User: The target is a DUF4783 domain-containing protein from Sphingobacterium, possibly just one domain of it. Where does this 94-residue minibinder sit on it?

Target: MITPNMADLNDTLLVELRTGNAKNIARFFGSNITLSILNEDGLYSKYQAEMLLQGFLSKNKPSAVKLLQKITNKTNYSYYVYQLSSNKNLFRVFIKISLSKSGQTIEEFRVEKQASK

Starting binder: EEEEEEEEEEEEKEEEEERRMDAMISSIALALVEIEEEAEDASEEIRKRWESLKSTIQEVIKNGDDEEVKRAFDTWMSALRDIFRAIREAKRNQ

Structure prediction before any mutation:
Amino acid sequence: MITPNMADLNDTLLVELRTGNAKNIARFFGSNITLSILNEDGLYSKYQAEMLLQGFLSKNKPSAVKLLQKITNKTNYSYYVYQLSSNKNLFRVFIKISLSKSGQTIEEFRVEKQASK
Amino acid sequence: EEEEEEEEEEEEKEEEEERRMDAMISSIALALVEIEEEAEDASEEIRKRWESLKSTIQEVIKNGDDEEVKRAFDTWMSALRDIFRAIREAKRNQ
């Protein structure tokens, strides 16, 4: 078994967001995660966050996802901003990933609806 | 009893500080996204200014600690606002 890539998770997140598969994204959640979906904020367990994210992705099935910005601090974190298109709606997805000896863990996942069209 | 109250207060302060740092990075990330979209068709002079500013911010965040980012935040947001305005003004005058 090849260990997970220790570089960034961008390629993985793009694939899983495009697929709308919350289970595969949740593999990178920590035991607790700050999740904010359309201003519904909370600190959730990994399983609770997976369920909430899957609900969003099922209601808003992605048709396109692209990386808008990446900010990296090599010792502490990476911060990714994606645009997620679903039907005629645009969302911005903000993902904070912490870096540790055990790997990369998503600590914050936020979805905001983009004001347009 | 007193120890538990101090630990709870310390945890609340740590959580608030983390939220403030996250808000600063999020604000920077949003600004970078918006300006990049407007800078794509800007003049070479303006694009060079934009790329230099963007690179500086990203380099400091990449190699700095949280205190360095906090010290620079207001200056960066002001500079980002200035270049955004310059891009928009240049497009209005074309």

Model: Its first two helices lie against the target's beta strands, a surface of mixed nonpolar, polar and charged side chains. All structures and binding effects here come from computation, not measurement.

User: Binder Ile28, in helix 1, grazes target Ile71, while Lys62, in helix 2, forms backbone hydrogen bonds with target Thr72 and Lys74. If the design acquires I28A+K62W, which way does binding move?

Model: Sharply downward, most likely. No reliable bound arrangement emerges, so contacts cannot show which change is responsible.

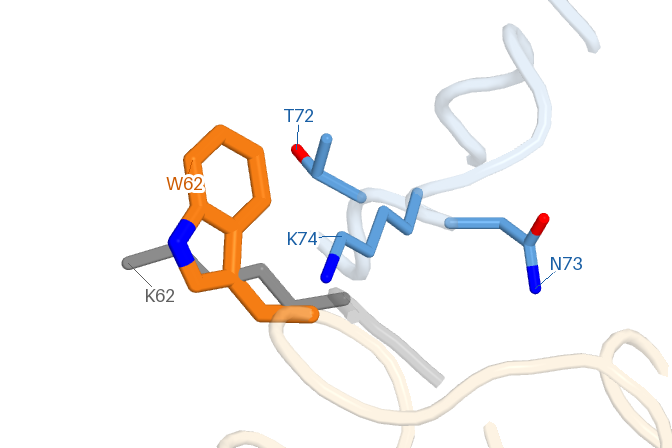
K62W beside target Thr72, Asn73 and Lys74, with the old side chain gray, the new one orange and target residues blue. Throughout, dashed lines are the polar contacts of just the one model drawn; some don't hold up in repeat predictions, and the text doesn't count them.

User: Binder Ala23, in helix 1, has no lasting contact, and Lys62 rests against target Lys74. A23R+K62L would impair recognition: true?

Model: Not true; predicted recognition improves, and both changes carry forward. Arg23 makes no lasting contact, while Leu62 keeps both backbone bonds and adds packing against target Thr72. That closer fit may explain the gain, though neither change is tested alone.

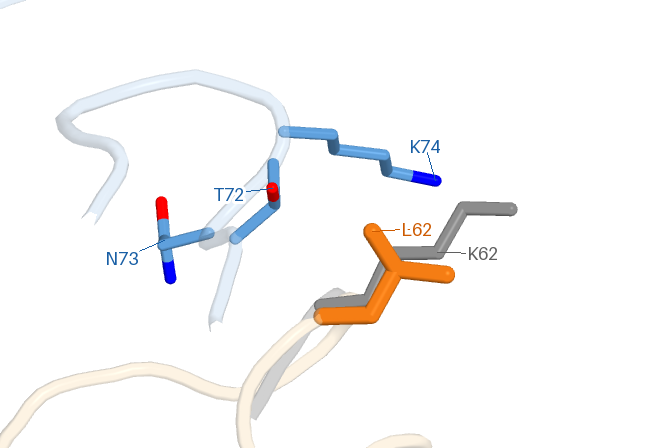
K62L beside target Thr72, Asn73 and Lys74.

User: Binder Leu30 leans on target Arg92, Glu37 forms a salt bridge with it, and Lys54 brushes target Gln69. Quick check on L30M+E37Q+K54M: gain, loss, or wash?

Model: A large predicted loss. Met30 shifts to target Val81 and Phe94, Gln37 loses the salt bridge, and Met54 has no steady partner. Loosening two contacts with Arg92 together may contribute.

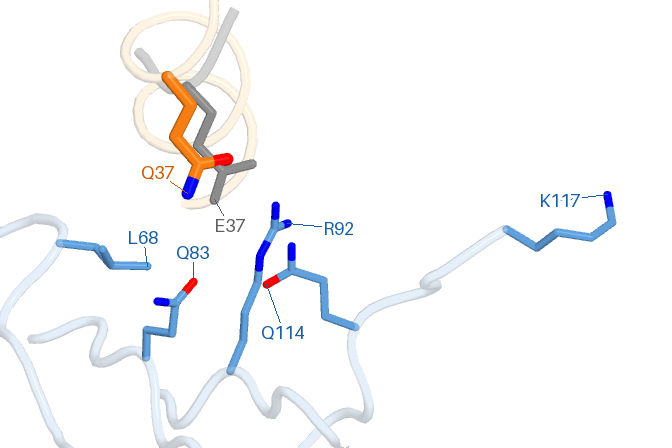
E37Q near target Leu68, Gln83 and Arg92.

User: After E37S alone, replacing that helix 1 partner of target Arg92, how well does the mutant bind?

Model: About as well as before, by prediction, and Glu37 stays. Ser37 makes no lasting contact, suggesting that the salt bridge is dispensable and its loss alone does not explain the previous mutant.

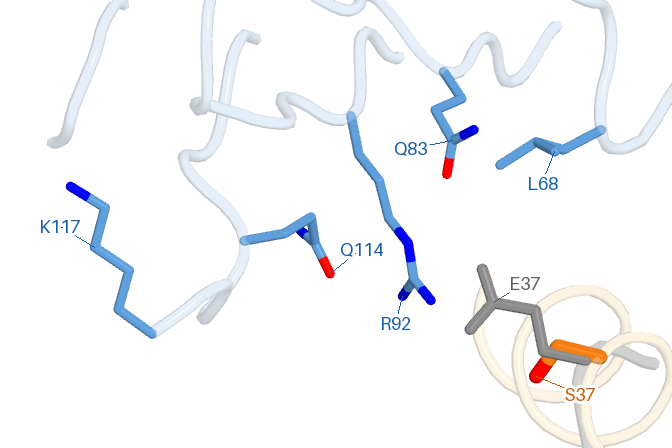
E37S near target Leu68, Gln83 and Arg92.

User: Suppose the same salt-bridging glutamate becomes tyrosine, E37Y. Where does binding go?

Model: Downward, the prediction says. Tyr37 only skims target Lys117. Since serine gives up the bridge harmlessly, the likelier problem is a bulky ring with little to rest on.

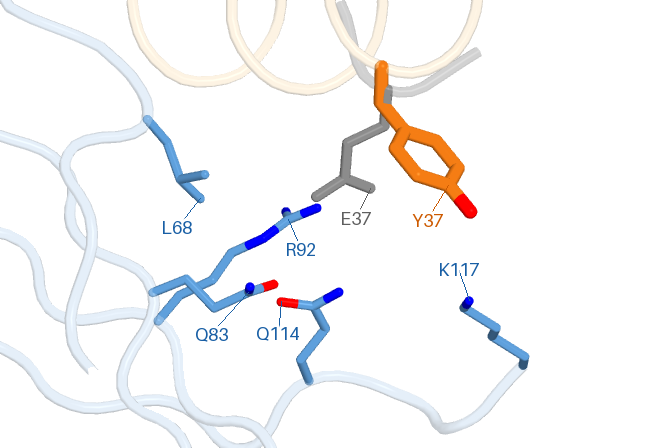
E37Y near target Arg92 and Lys117.

User: Binder Leu32 touches target Gln69 and Ile71, and Glu34 pairs with target Arg92. Binder Ile61 contacts target Ile71 and Tyr77, with a backbone bond to Asn73. Is it true that L32I+E34D+I61T impairs recognition?

Model: True, and the predicted damage is large. Asp34 keeps its salt bridge, but Ile32 loses target Ile71, and Thr61 retains only that residue. Binder Leu62 also loses its bond to target Lys74. Smaller, polar threonine may seat helix 2 poorly.

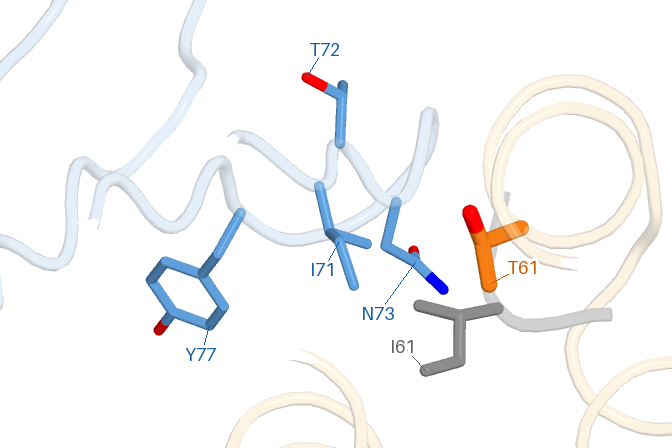
I61T beside target Ile71, Asn73 and Tyr77.

User: Binder Gln58, in helix 2, hydrogen-bonds to target Gln69, while Leu32 and Ile61 share target Ile71. L32Y+Q58D+I61L: gain, loss, or wash?

Model: A computed loss. Tyr32 keeps its neighbors, but the shorter Asp58 loses target Gln69, and Leu61 loses target Tyr77 and Asn73. Binder Leu62's bond to target Thr72 goes too. Reach and shape both seem to matter along helix 2.

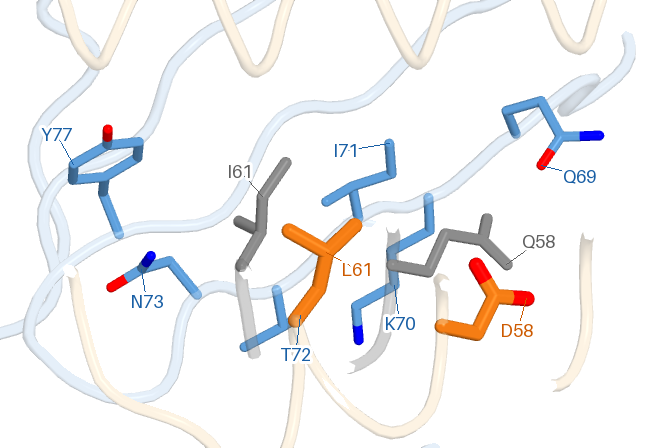
I61L+Q58D beside target Gln69, Ile71, Asn73 and Tyr77.

User: Binder Ile28 has only glancing contact with target Ile71. How well does the design bind after I28P?

Model: It is expected to bind far less well, with no dependable placement on the target. Proline lacks the backbone hydrogen that a helix needs, so it probably distorts helix 1.

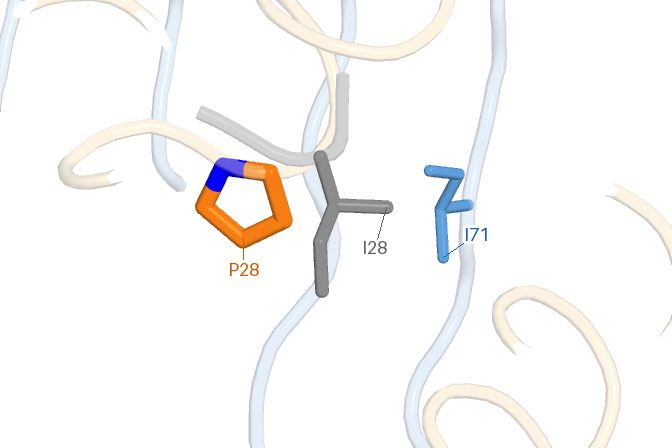
I28P beside target Ile71.

User: Binder Leu30 meets target Arg92, Val33 meets target Leu68 and Val81, and Leu62 holds target Thr72 and Lys74. With L30M+V33M+L62W, which way would binding move?

Model: Downward, in the model. Met30 moves to target Phe94, Met33 trades target Val81 for Arg92, and Trp62 loses the backbone bond to target Thr72. These longer or bulkier side chains may fit the strands less neatly.

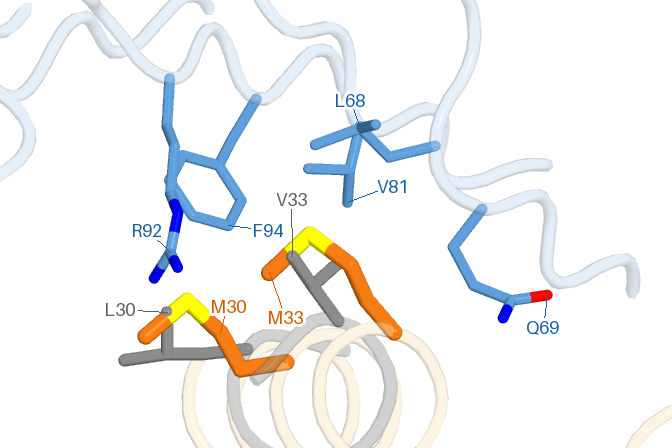
V33M+L30M near target Leu68, Val81, Arg92 and Phe94.

User: Binder Ile28 brushes target Ile71, Leu32 covers target Gln69 and Ile71, and Asn63 hydrogen-bonds to target Lys74. I28V+L32F+N63R would impair recognition: true?

Model: True, as modelled. Val28 and Phe32 keep the old contacts, but Arg63 loses its bond, and nearby binder contacts with target Thr72, Asn73 and Tyr77 disappear. A positive charge near target Lys74 may unsettle the end of helix 2.

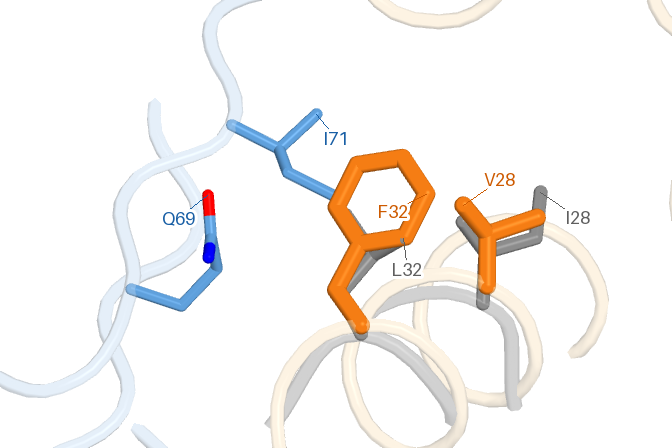
L32F+I28V beside target Gln69 and Ile71.

User: Binder Leu32 and Gln58 both contact target Gln69, and Glu37 pairs with target Arg92. Is L32M+E37R+Q58E a gain, loss, or wash?

Model: A heavy predicted loss, leaving no trustworthy complex to inspect. Repulsion between binder Arg37 and target Arg92 is plausible, but the other changes could contribute.

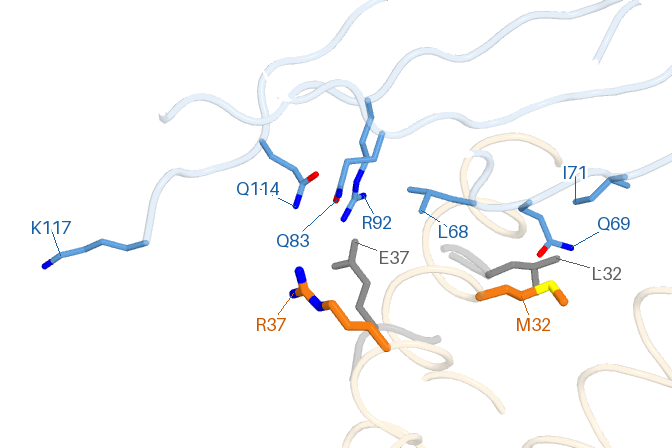
E37R+L32M near target Gln69, Ile71 and Arg92.

User: Binder Ile25, in helix 1, lies against target Tyr77 and Tyr79, and Gln58 bonds to target Gln69. How is binding after I25Q+Q58T?

Model: Predicted to be much weaker, with no settled binding position. Polar glutamine probably suits those aromatic rings poorly, and threonine may be too short to reach Gln69.

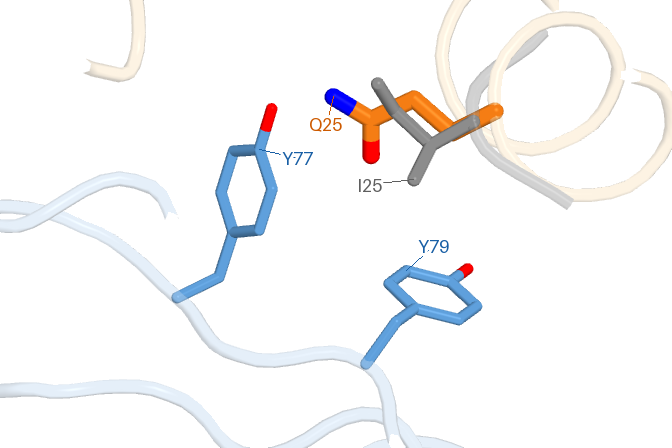
I25Q, laid onto the earlier design's pose, beside target Tyr77 and Tyr79.

User: Binder Val33 touches target Leu68 and Val81, Leu62 touches target Thr72 and Lys74, and Ile87, in helix 3, has no steady partner. Where would V33I+L62K+I87V take binding?

Model: Probably nowhere; the prediction is flat, and the changes are not kept. Ile33 adds target Gln69, while Lys62 keeps the backbone bonds but loses its packing. A gain and a loss may cancel.

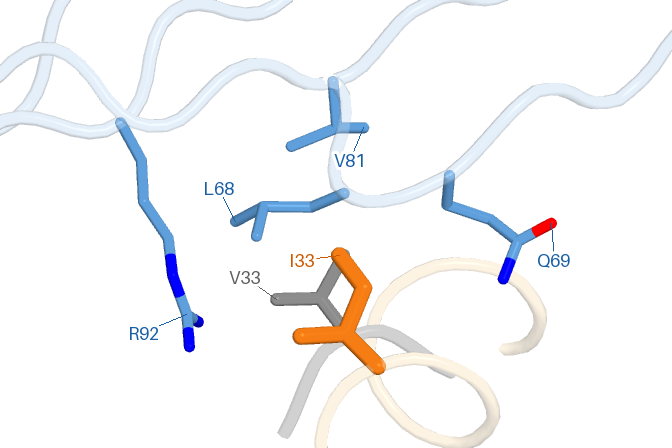
V33I beside target Leu68, Gln69 and Val81.

User: Binder Met21, in helix 1, just reaches target Tyr77. M21W would impair recognition: true?

Model: True, predicted recognition suffers. Yet Trp21 rests against Tyr77, and the helix gains packing with target Phe94 and Ile71. The contacts do not explain this result.

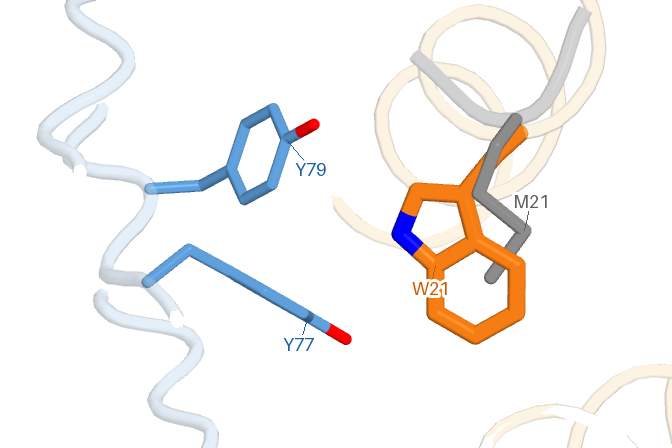
M21W beside target Tyr77 and Tyr79.

User: Binder Ser26 hydrogen-bonds to target Arg110, Val33 touches target Leu68 and Val81, and Gln58 bonds to target Gln69. S26M+V33I+Q58K: gain, loss, or wash?

Model: A predicted gain, making this the best design so far. Met26 settles on target Phe94, Ile33 adds target Gln69, and Lys58 bonds to both Gln69 and the backbone of target Lys70. Added nonpolar contact and lysine's reach plausibly outweigh losses such as binder Glu34's bridge to target Arg92, though no single change can take the credit.

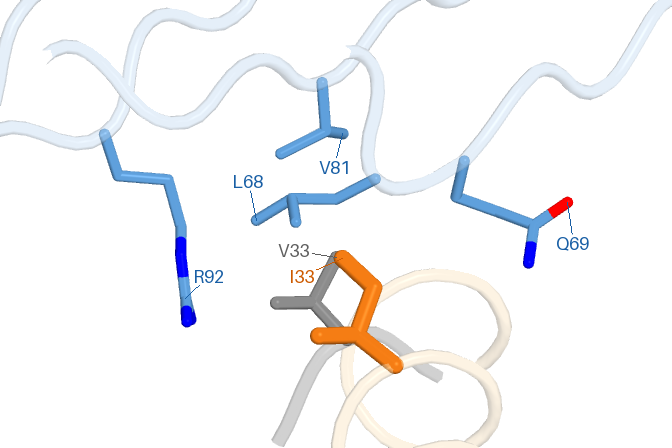
V33I beside target Leu68, Gln69 and Val81.

User: Binder Glu18 contacts target Tyr77 and pairs with target Lys96, near Glu107. Binder Ala29 grazes target Gln69, Ile71 and Val81, while binder Ile61 now contacts target Ile71, Asn73 and Lys74. How well does E18K+A29Y+I61F bind?

Model: Far less well, by prediction, and no convincing complex forms. Lys18 could repel target Lys96, and two large rings could crowd the area around target Ile71.

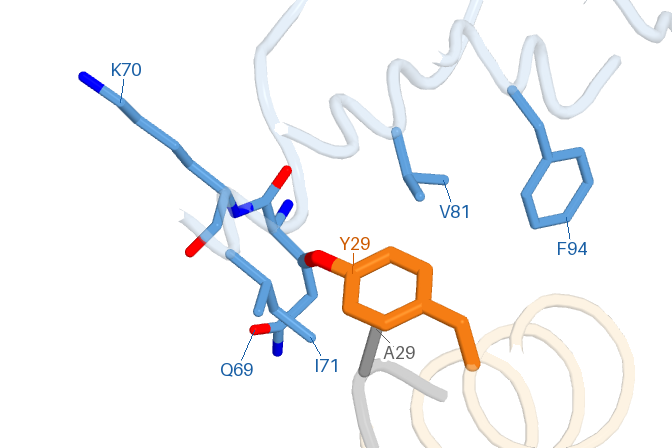
A29Y beside target Gln69, Ile71 and Val81.

User: Binder Gly64, in the loop after helix 2, lightly touches target Lys74. If the best design so far acquires G64N, which way does binding move?

Model: Upward, according to the prediction, so the change stays. Asn64 makes a backbone hydrogen bond to target Asn73. Binder Ile25 and Ile61 regain target Tyr77 as binder Glu18 leaves it, and Ile61 bonds to Asn73 again. Replacing flexible glycine may steady the loop.

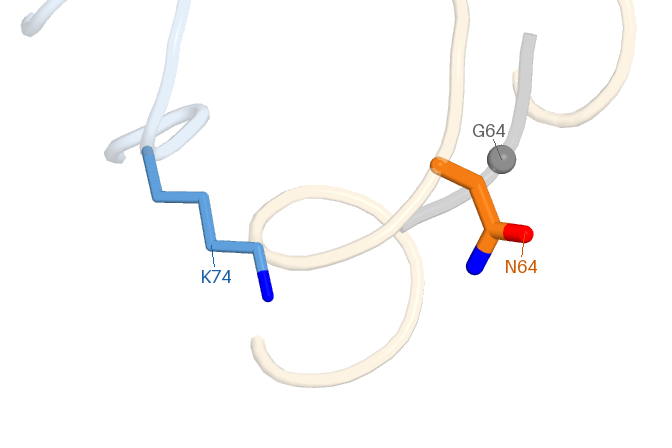
G64N beside target Lys74.

User: Which design is best overall, and what does this target want?

Model: The best carries A23R+S26M+V33I+Q58K+K62L+G64N. It is predicted to bind far better than the start, with a confidently modelled interface.

Final binder: EEEEEEEEEEEEKEEEEERRMDRMIMSIALALIEIEEEAEDASEEIRKRWESLKSTIKEVILNNDDEEVKRAFDTWMSALRDIFRAIREAKRNQ

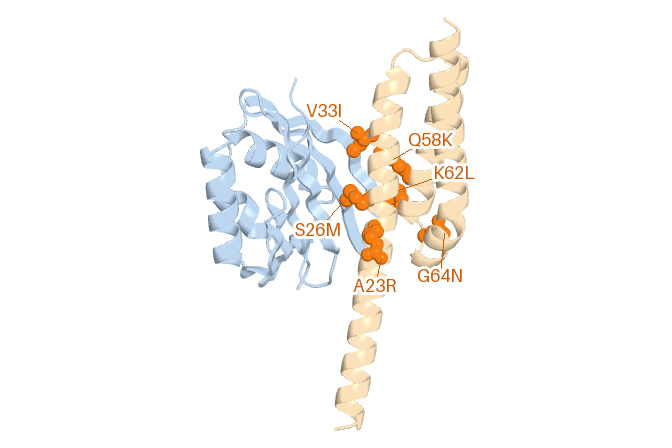
The final complex, with the target pale blue, the binder pale orange and side chains that differ from the start as orange spheres.

The predictions favor a nonpolar face on helix 1: Ile25 against target Ile71, Tyr77 and Tyr79, Met26 and Leu30 against target Phe94, and Ile33 against target Leu68, Gln69 and Val81. Acidic binder Glu18 and Asp22 pair with target Lys96, whereas binder Glu37's salt bridge appears optional.

Around the end of helix 2, they favor a long hydrogen-bond donor at binder position 58, aliphatic Ile61 and Leu62, and Asn64, with backbone bonds to target Thr72, Asn73 and Lys74 intact.

They disfavor proline at binder position 28, tryptophan at 21 and tyrosine at 37. Less certainly, since these come in combinations, they also argue against polar replacements at 25 or 61, positive charges at 18, 37 or 63, and large rings at 29, 32, 61 or 62.